The target was a bacterial protein containing a dinitrogenase iron-molybdenum cofactor biosynthesis domain: MIRIAIPIFRNKVSPVFDSCTRVFLVDIEANREIDRKEIYLDALALTERVTILLKSGVDTVICGGISDVMASMLTGVKIDLISDITGEVDHVLKAYLDRGLDQTQFHLPGFRPDSHKKGTNARGRDHENH

The starting design was a 67-residue helical minibinder: SEEEELRELANQFITAVKIFKDEDKAIQIFADQFGQHPEFRKLYNELKEGKITREELIEKLKKIANQ

This is the structural model for those sequences.
Amino acid sequence: MIRIAIPIFRNKVSPVFDSCTRVFLVDIEANREIDRKEIYLDALALTERVTILLKSGVDTVICGGISDVMASMLTGVKIDLISDITGEVDHVLKAYLDRGLDQTQFHLPGFRPDSHKKGTNARGRDHENH
Amino acid sequence: SEEEELRELANQFITAVKIFKDEDKAIQIFADQFGQHPEFRKLYNELKEGKITREELIEKLKKIANQ
Repeated sequence: MIRIAIPIFRNKVSPVFDSCTRVFLVDIEANREIDRKEIYLDALALTERVTILLKSGVDTVICGGISDVMASMLTGVKIDLISDITGEVDHVLKAYLDRGLDQTQFHLPGFRPDSHKKGTNARGRDHENH
Repeated sequence: SEEEELRELANQFITAVKIFKDEDKAIQIFADQFGQHPEFRKLYNELKEGKITREELIEKLKKIANQ
């Protein structure tokens, strides 16, 4: 089982992580959603946001815009980050499970598809992807 | 409430401006995602019609976020 955190606004991925108020925690087993619940981050400082996700057993964050500071905090505690995502939560989650989240319809303007996991924005990555 | 929701949207917009360091990008993202929100749509239409400037839109959203 893996747990995914998705910042939301109504039924859509929140445009930004740093000031989002609500997060879905989605449990995945055998490549299927088996549970979903909502938690609240309103008025929490950035370090508190990371701590609550870590204590909740979050393995991966799928979000929209995110500050470099917040992204570094998440990757520093070994939470995987997929950022600059836009769309309805159910569509984004289905695309994630189908390995189709790289499609441009799910990305904010100016997103580069291969930069979101490593924190490096280098162009022309090598074949072995170091 | 609609007022709290608008305040949350406004606060997230101000955050988006800071994160993206690009006011036009933030406006576009929010127009694409929240163009059906009645109060945001009204402000965005005023911007498109030239009734307010980009700076006036951002100032209005800042005031809403701080209510």

The site consisted mostly of target loops. F9, P15, V16 and I66 offered nonpolar surface, with polar and charged residues such as R10, K12, S14, D18, S19 and T21 around them. The binder laid its first helix along the stretch from target F9 to S19, while its second helix reached target P15, L108 and P109. All structures here were computed, and every verdict on binding was a prediction from the modeled interface, not a measurement.

The first variant combined E5D, Q33F, Q36D and F40L, and was predicted to bind better than the start. In helix 2, binder Q33 had hydrogen-bonded to target K12 and T86, whereas F33 lay against target F9, K12 and P15, surfaces suited to an aromatic ring. Nearby, D36 gave an idle position a salt bridge to target K12 and a backbone hydrogen bond to R10. In helix 1, D5 kept the glutamate's salt bridge to target R10, and L40, in helix 3, stayed off the interface. No single mutation could be credited, and all four were carried forward.

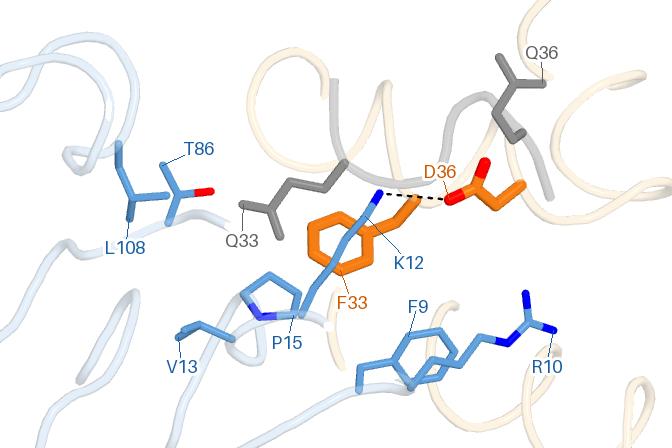
Q33F and Q36D near target F9, R10, K12 and P15, with old side chains gray, new ones orange and target residues blue. Each close-up shows one of several predicted models, with close polar atoms joined by dashes; some don't hold up in repeat predictions, and the text doesn't count them.

D5M, made on this new best design, gave a poorer predicted binder. Methionine still touched target F9 and R10 but could not pair with the arginine's positive charge, and binder D36 also lost its hydrogen bond to R10. The acid probably supplied something that packing alone could not replace.

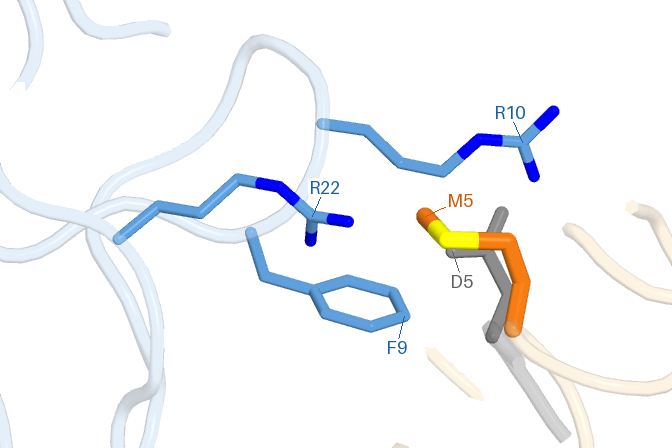
D5M beside target F9, R10 and R22.

With I19W, the design was expected to be a far weaker binder. Binder I19, at the end of helix 1, had rested on target D18, I66 and S67. Tryptophan traded I66 for target L46, while binder Q12 and T15 came away from target V16 and T15 lost its hydrogen bond to S19. The bulky ring may have pried the helix off the loop.

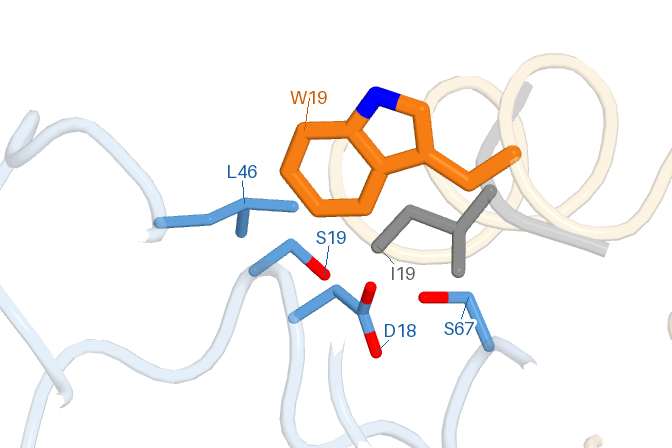
I19W near target D18, S19, L46 and S67, with the old binder laid onto the new pose.

I19P was also far inferior by the score. Proline only grazed target S67, and the binder shifted. Its A16 and F20 reached target V16, but Q12 and T15 lost their hold on that residue. Lacking a backbone NH, proline may have distorted the end of the helix.

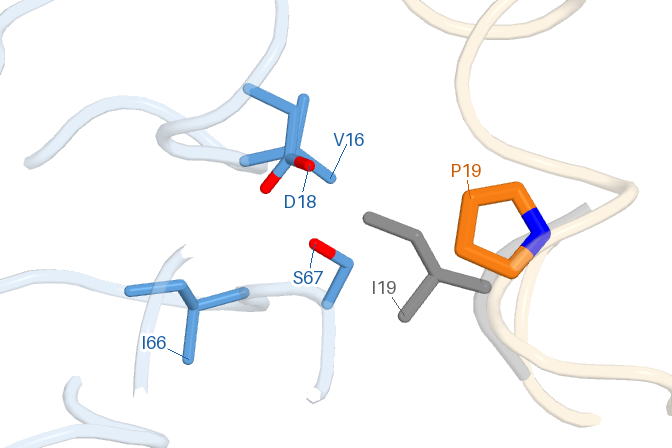
I19P among target V16, D18, I66 and S67.

A variant carrying E2D, I29G, F33Q and D36K was predicted to bind worse. The shorter D2 lost a salt bridge to target R10, and G29 gave up the isoleucine's packing on target L108 and P109. Of the phenylalanine's partners, Q33 kept only target F9. K36 put a positive charge where an acid had paired with target K12, and made no lasting contact. Any of these losses could have contributed.

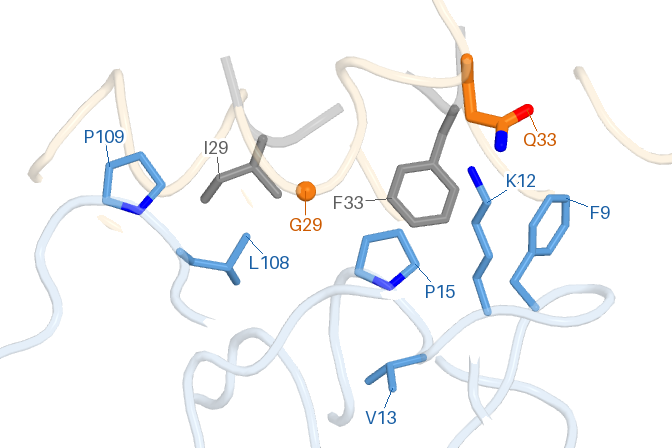
F33Q and I29G near target F9, K12, P15, L108 and P109.

I19N yielded a better predicted binder. Like proline, asparagine did little more than brush target S67, and the pose moved. This time binder Q12 gained a hydrogen bond to the backbone of target V16, F20 settled against V16, and L9 reached target P15. In exchange, binder D36 lost its bonds to target R10 and K12, and D5 its packing on R10. The benefit seemed to come from reseating the binder: a modest polar side chain may have allowed this without tryptophan's bulk or proline's backbone constraint. N19 joined the best design so far, which the following variants started from.

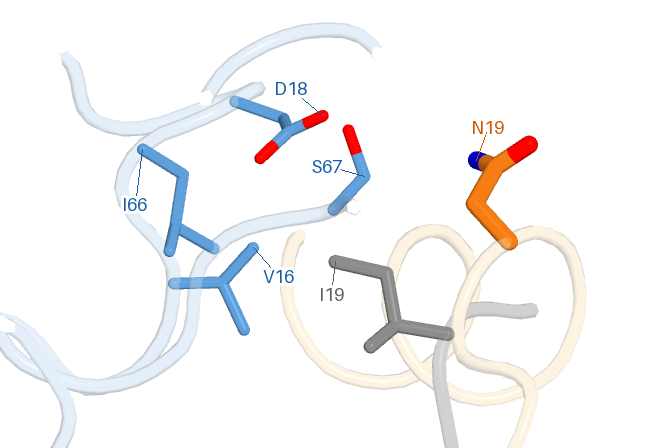
I19N among target V16, D18, I66 and S67.

Together, Q12L, T15I, I29Y and F33Y were predicted to make binding much worse. No reliable pose emerged, so only the old contacts offered clues. Binder Q12 had hydrogen-bonded to target S14 and V16, and T15 to target S19, bonds that leucine and isoleucine side chains cannot make. The tyrosines also added bulk and hydroxyl groups where binder I29 and F33 had met the nonpolar ring of target P15.

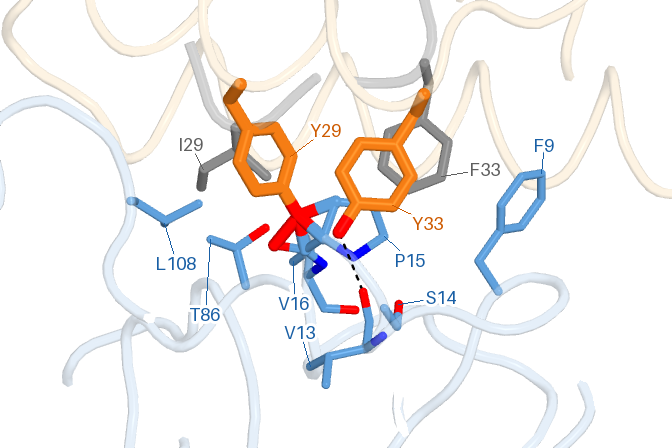
I29Y and F33Y near target F9, S14, P15 and V16.

The set D5S, K25D, I29T and F33I produced a much poorer predicted binder, again without a trustworthy placement. Serine removed the charge that had paired with target R10. Binder K25, in helix 2, had formed a salt bridge with target D84, which an aspartate would tend to repel. The other mutations shrank side chains covering target P15, leaving several plausible causes.

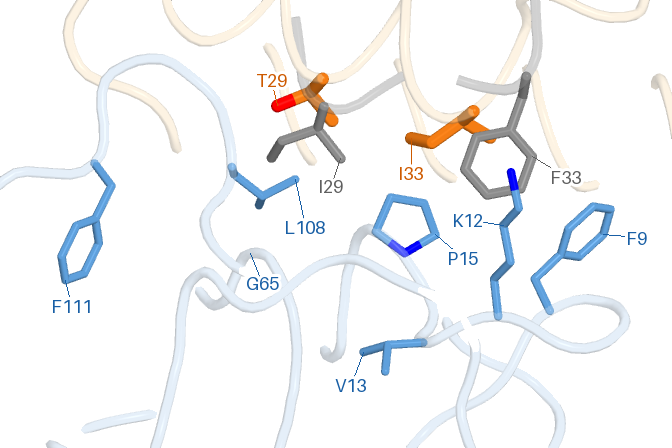
F33I and I29T near target F9, K12, P15 and L108.

S1A was inferior by the score. The binder's N-terminal serine had only skimmed target R10, and alanine made no consistent contact. So small a change at the interface did not explain the result.

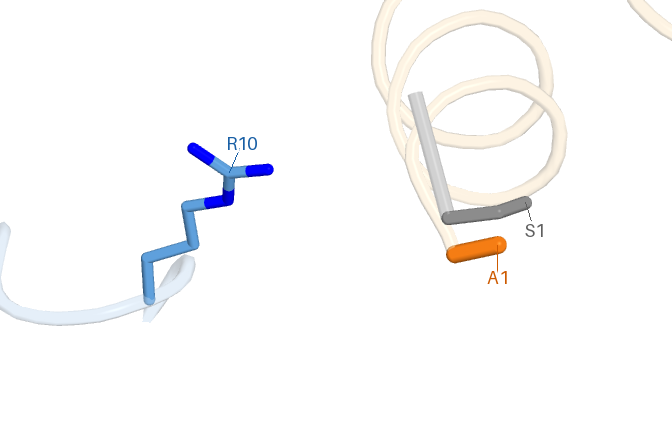
S1A and target R10.

For D24P, the expectation was a weaker binder. Neither residue at this helix 2 position held on to the target, yet binder F30 lost its packing on target V16. Proline may have subtly changed how the helix sat.

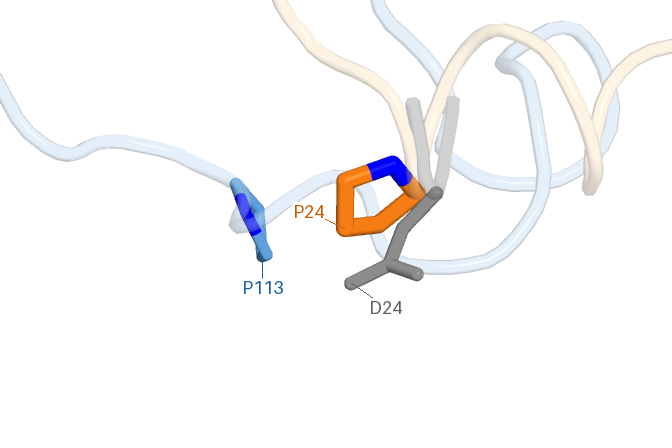
D24P and target P113.

Combining D5E, E8K, L9K and F33M left the design far inferior by the score, and the model could not place it with confidence. Binder E8 had hydrogen-bonded to target T21, while L9 and F33 had both covered target F9 and P15. The lysines brought positive charge toward that nonpolar patch and the neighboring target R10, which probably suited neither. Methionine also lacked the flat ring of F33, although its effect could not be separated from the rest.

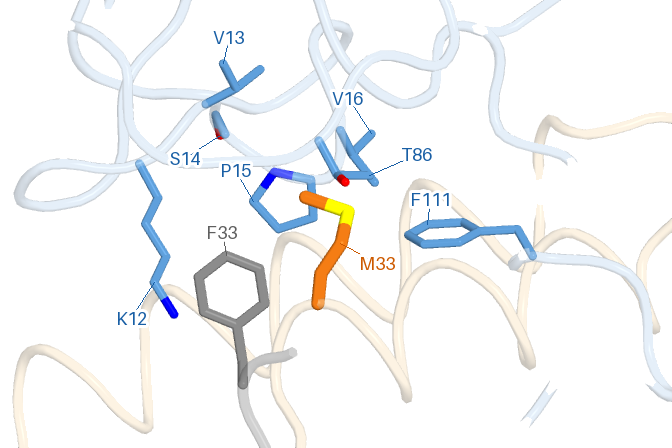
F33M near target K12, P15 and V16, with the variant laid onto the earlier design's pose.

H37F was predicted to bind about as well as the best design so far. The histidine, in the loop after helix 2, had no regular partner, whereas phenylalanine lay against target F9 and R10. Binder E2 and D5 also gained contacts with R10, and E8 with the backbone of target T21, but Q12 slipped off target P15. Gains at the rim may have been offset at the center, and the mutation was not kept.

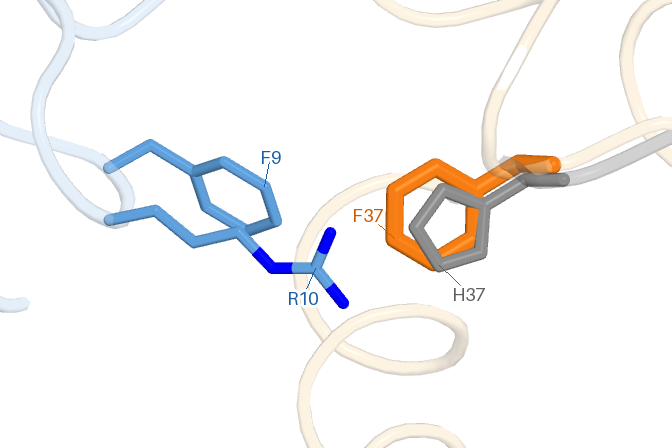
H37F beside target F9 and R10.

The variant with Q12M, K21S, I29A and F33N was expected to be a much weaker binder. M12 packed on target F9, P15 and V16 but lacked the glutamine's hydrogen bonds. In the loop after helix 1, S21 replaced the lysine's salt bridge to target D68 with a hydrogen bond. A29 hardly reached target P15, and both N33 and binder L9 lost contact with it. Weaker polar anchoring and an uncovered proline were both likely costs.

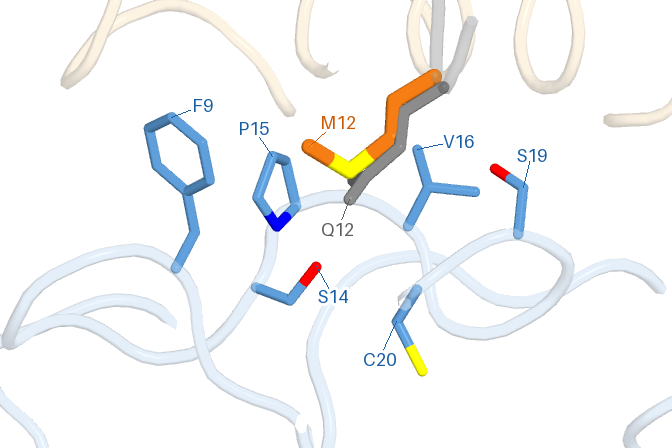
Q12M among target F9, S14, P15, V16 and S19.

D24E, K25R, Q28R and D32N, all in helix 2, made for a poorer predicted binder. E24 remained out of contact, R25 preserved the salt bridge to target D84, and R28 gained packing on target P109. N32, like the aspartate before it, only brushed the target around T86. These contacts revealed no clear reason for the decline.

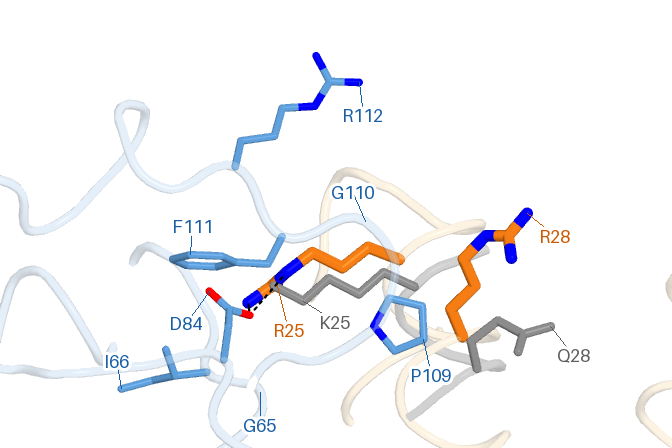
K25R and Q28R near target D84, P109 and R112.

With F20I, K21R, K25F and F30E, the binder was predicted to bind far worse, and its pose became uncertain. Binder F20 had spanned target V16, G65, I66 and S67, a stretch that isoleucine might cover less well. R21 retained the charge that had faced target D68, but F25 could not pair with target D84. E30 introduced an acid where phenylalanine had rested on target P15 and V16, and burying an unpaired charge is usually costly.

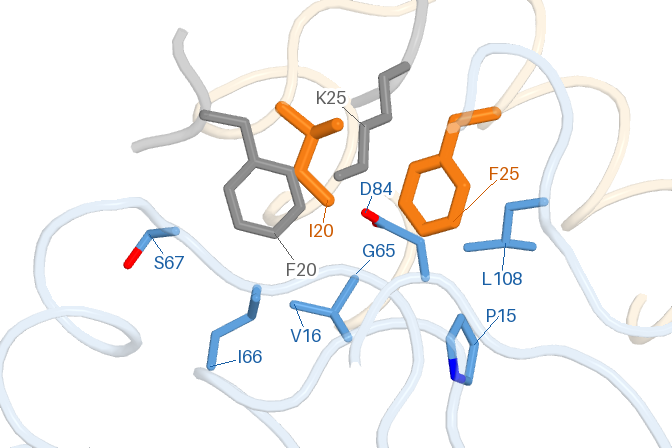
F20I and K25F near target V16, G65, I66, S67 and D84.

F20Y was expected to be a weaker binder. Tyrosine touched target I66 and hydrogen-bonded to its backbone, but gave up the phenylalanine's contacts with target V16, G65 and S67. The adjacent binder K21 also lost its salt bridge to target D68. Satisfying the added hydroxyl apparently cost more than the new bond returned.

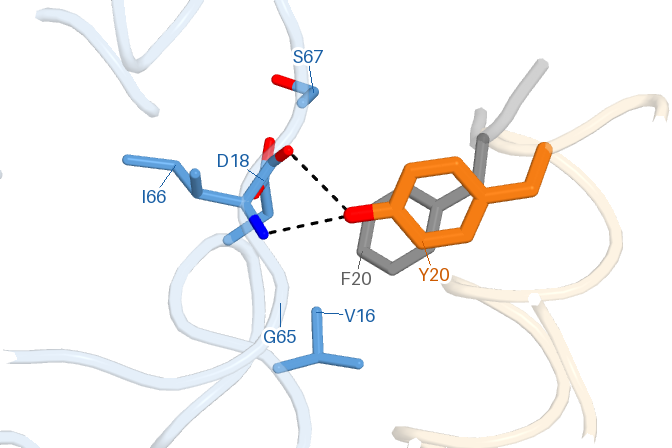
F20Y among target V16, G65, I66 and S67.

A variant bearing D5W, E8D, Q28M and F30L was far inferior by the score. W5 packed on target F9 and R10 without the salt bridge, while D8 kept the hydrogen bond to target T21 but less of the packing. M28 reached target P109. However, L30 lost the phenylalanine's contacts with target P15 and V16, and binder L9 left P15 too. New contacts at the edges evidently did not make up for the combined losses.

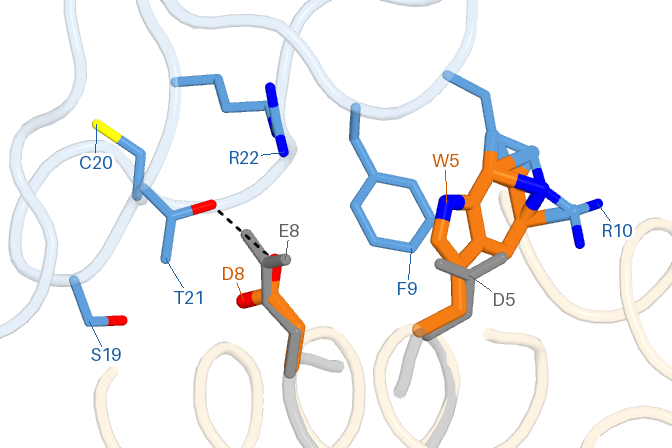
E8D and D5W near target F9, R10, T21 and R22.

The best design overall was therefore the one reached with I19N. It carried E5D, I19N, Q33F, Q36D and F40L, had a confidently modeled interface, and was predicted to bind far better than the start: SEEEDLRELANQFITAVKNFKDEDKAIQIFADFFGDHPELRKLYNELKEGKITREELIEKLKKIANQ

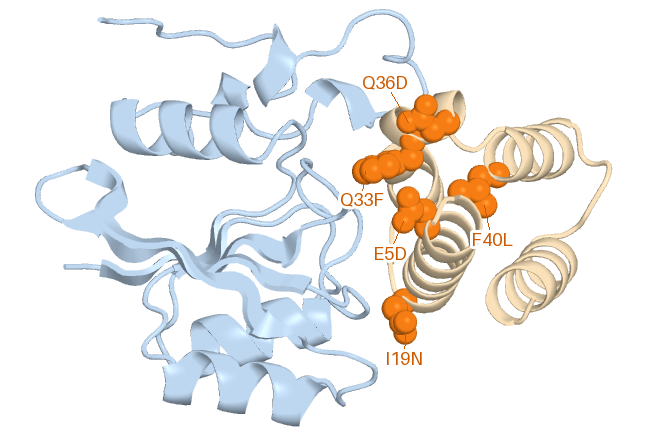
The final complex, with the target pale blue, the binder pale orange and side chains that differ from the start as orange spheres.

For this target, the predictions favored nonpolar cover over F9, P15 and V16, supplied by binder L9, F20, I29, F30 and F33, with the ring of F20 extending across target G65 to S67. Within that cover they favored hydrogen-bonding side chains: binder Q12 to target S14 and V16, T15 to target S19, and E8 to target T21. Around it lay complementary charges, with an acid at binder position 5 facing target R10 and lysines at 21 and 25 facing target D68 and D84. The evidence was most direct for positions 5, 19 and 20, since the other core positions were changed only in groups.

At binder position 19, the predictions preferred asparagine to isoleucine, even though it made less contact, and strongly disfavored tryptophan and proline. They also argued against tyrosine at 20, proline at 24, and combinations that removed hydrogen bonds or put charged or smaller side chains over the nonpolar patch. Extra packing at the rim brought no predicted gain when contact with target P15 was lost along the way.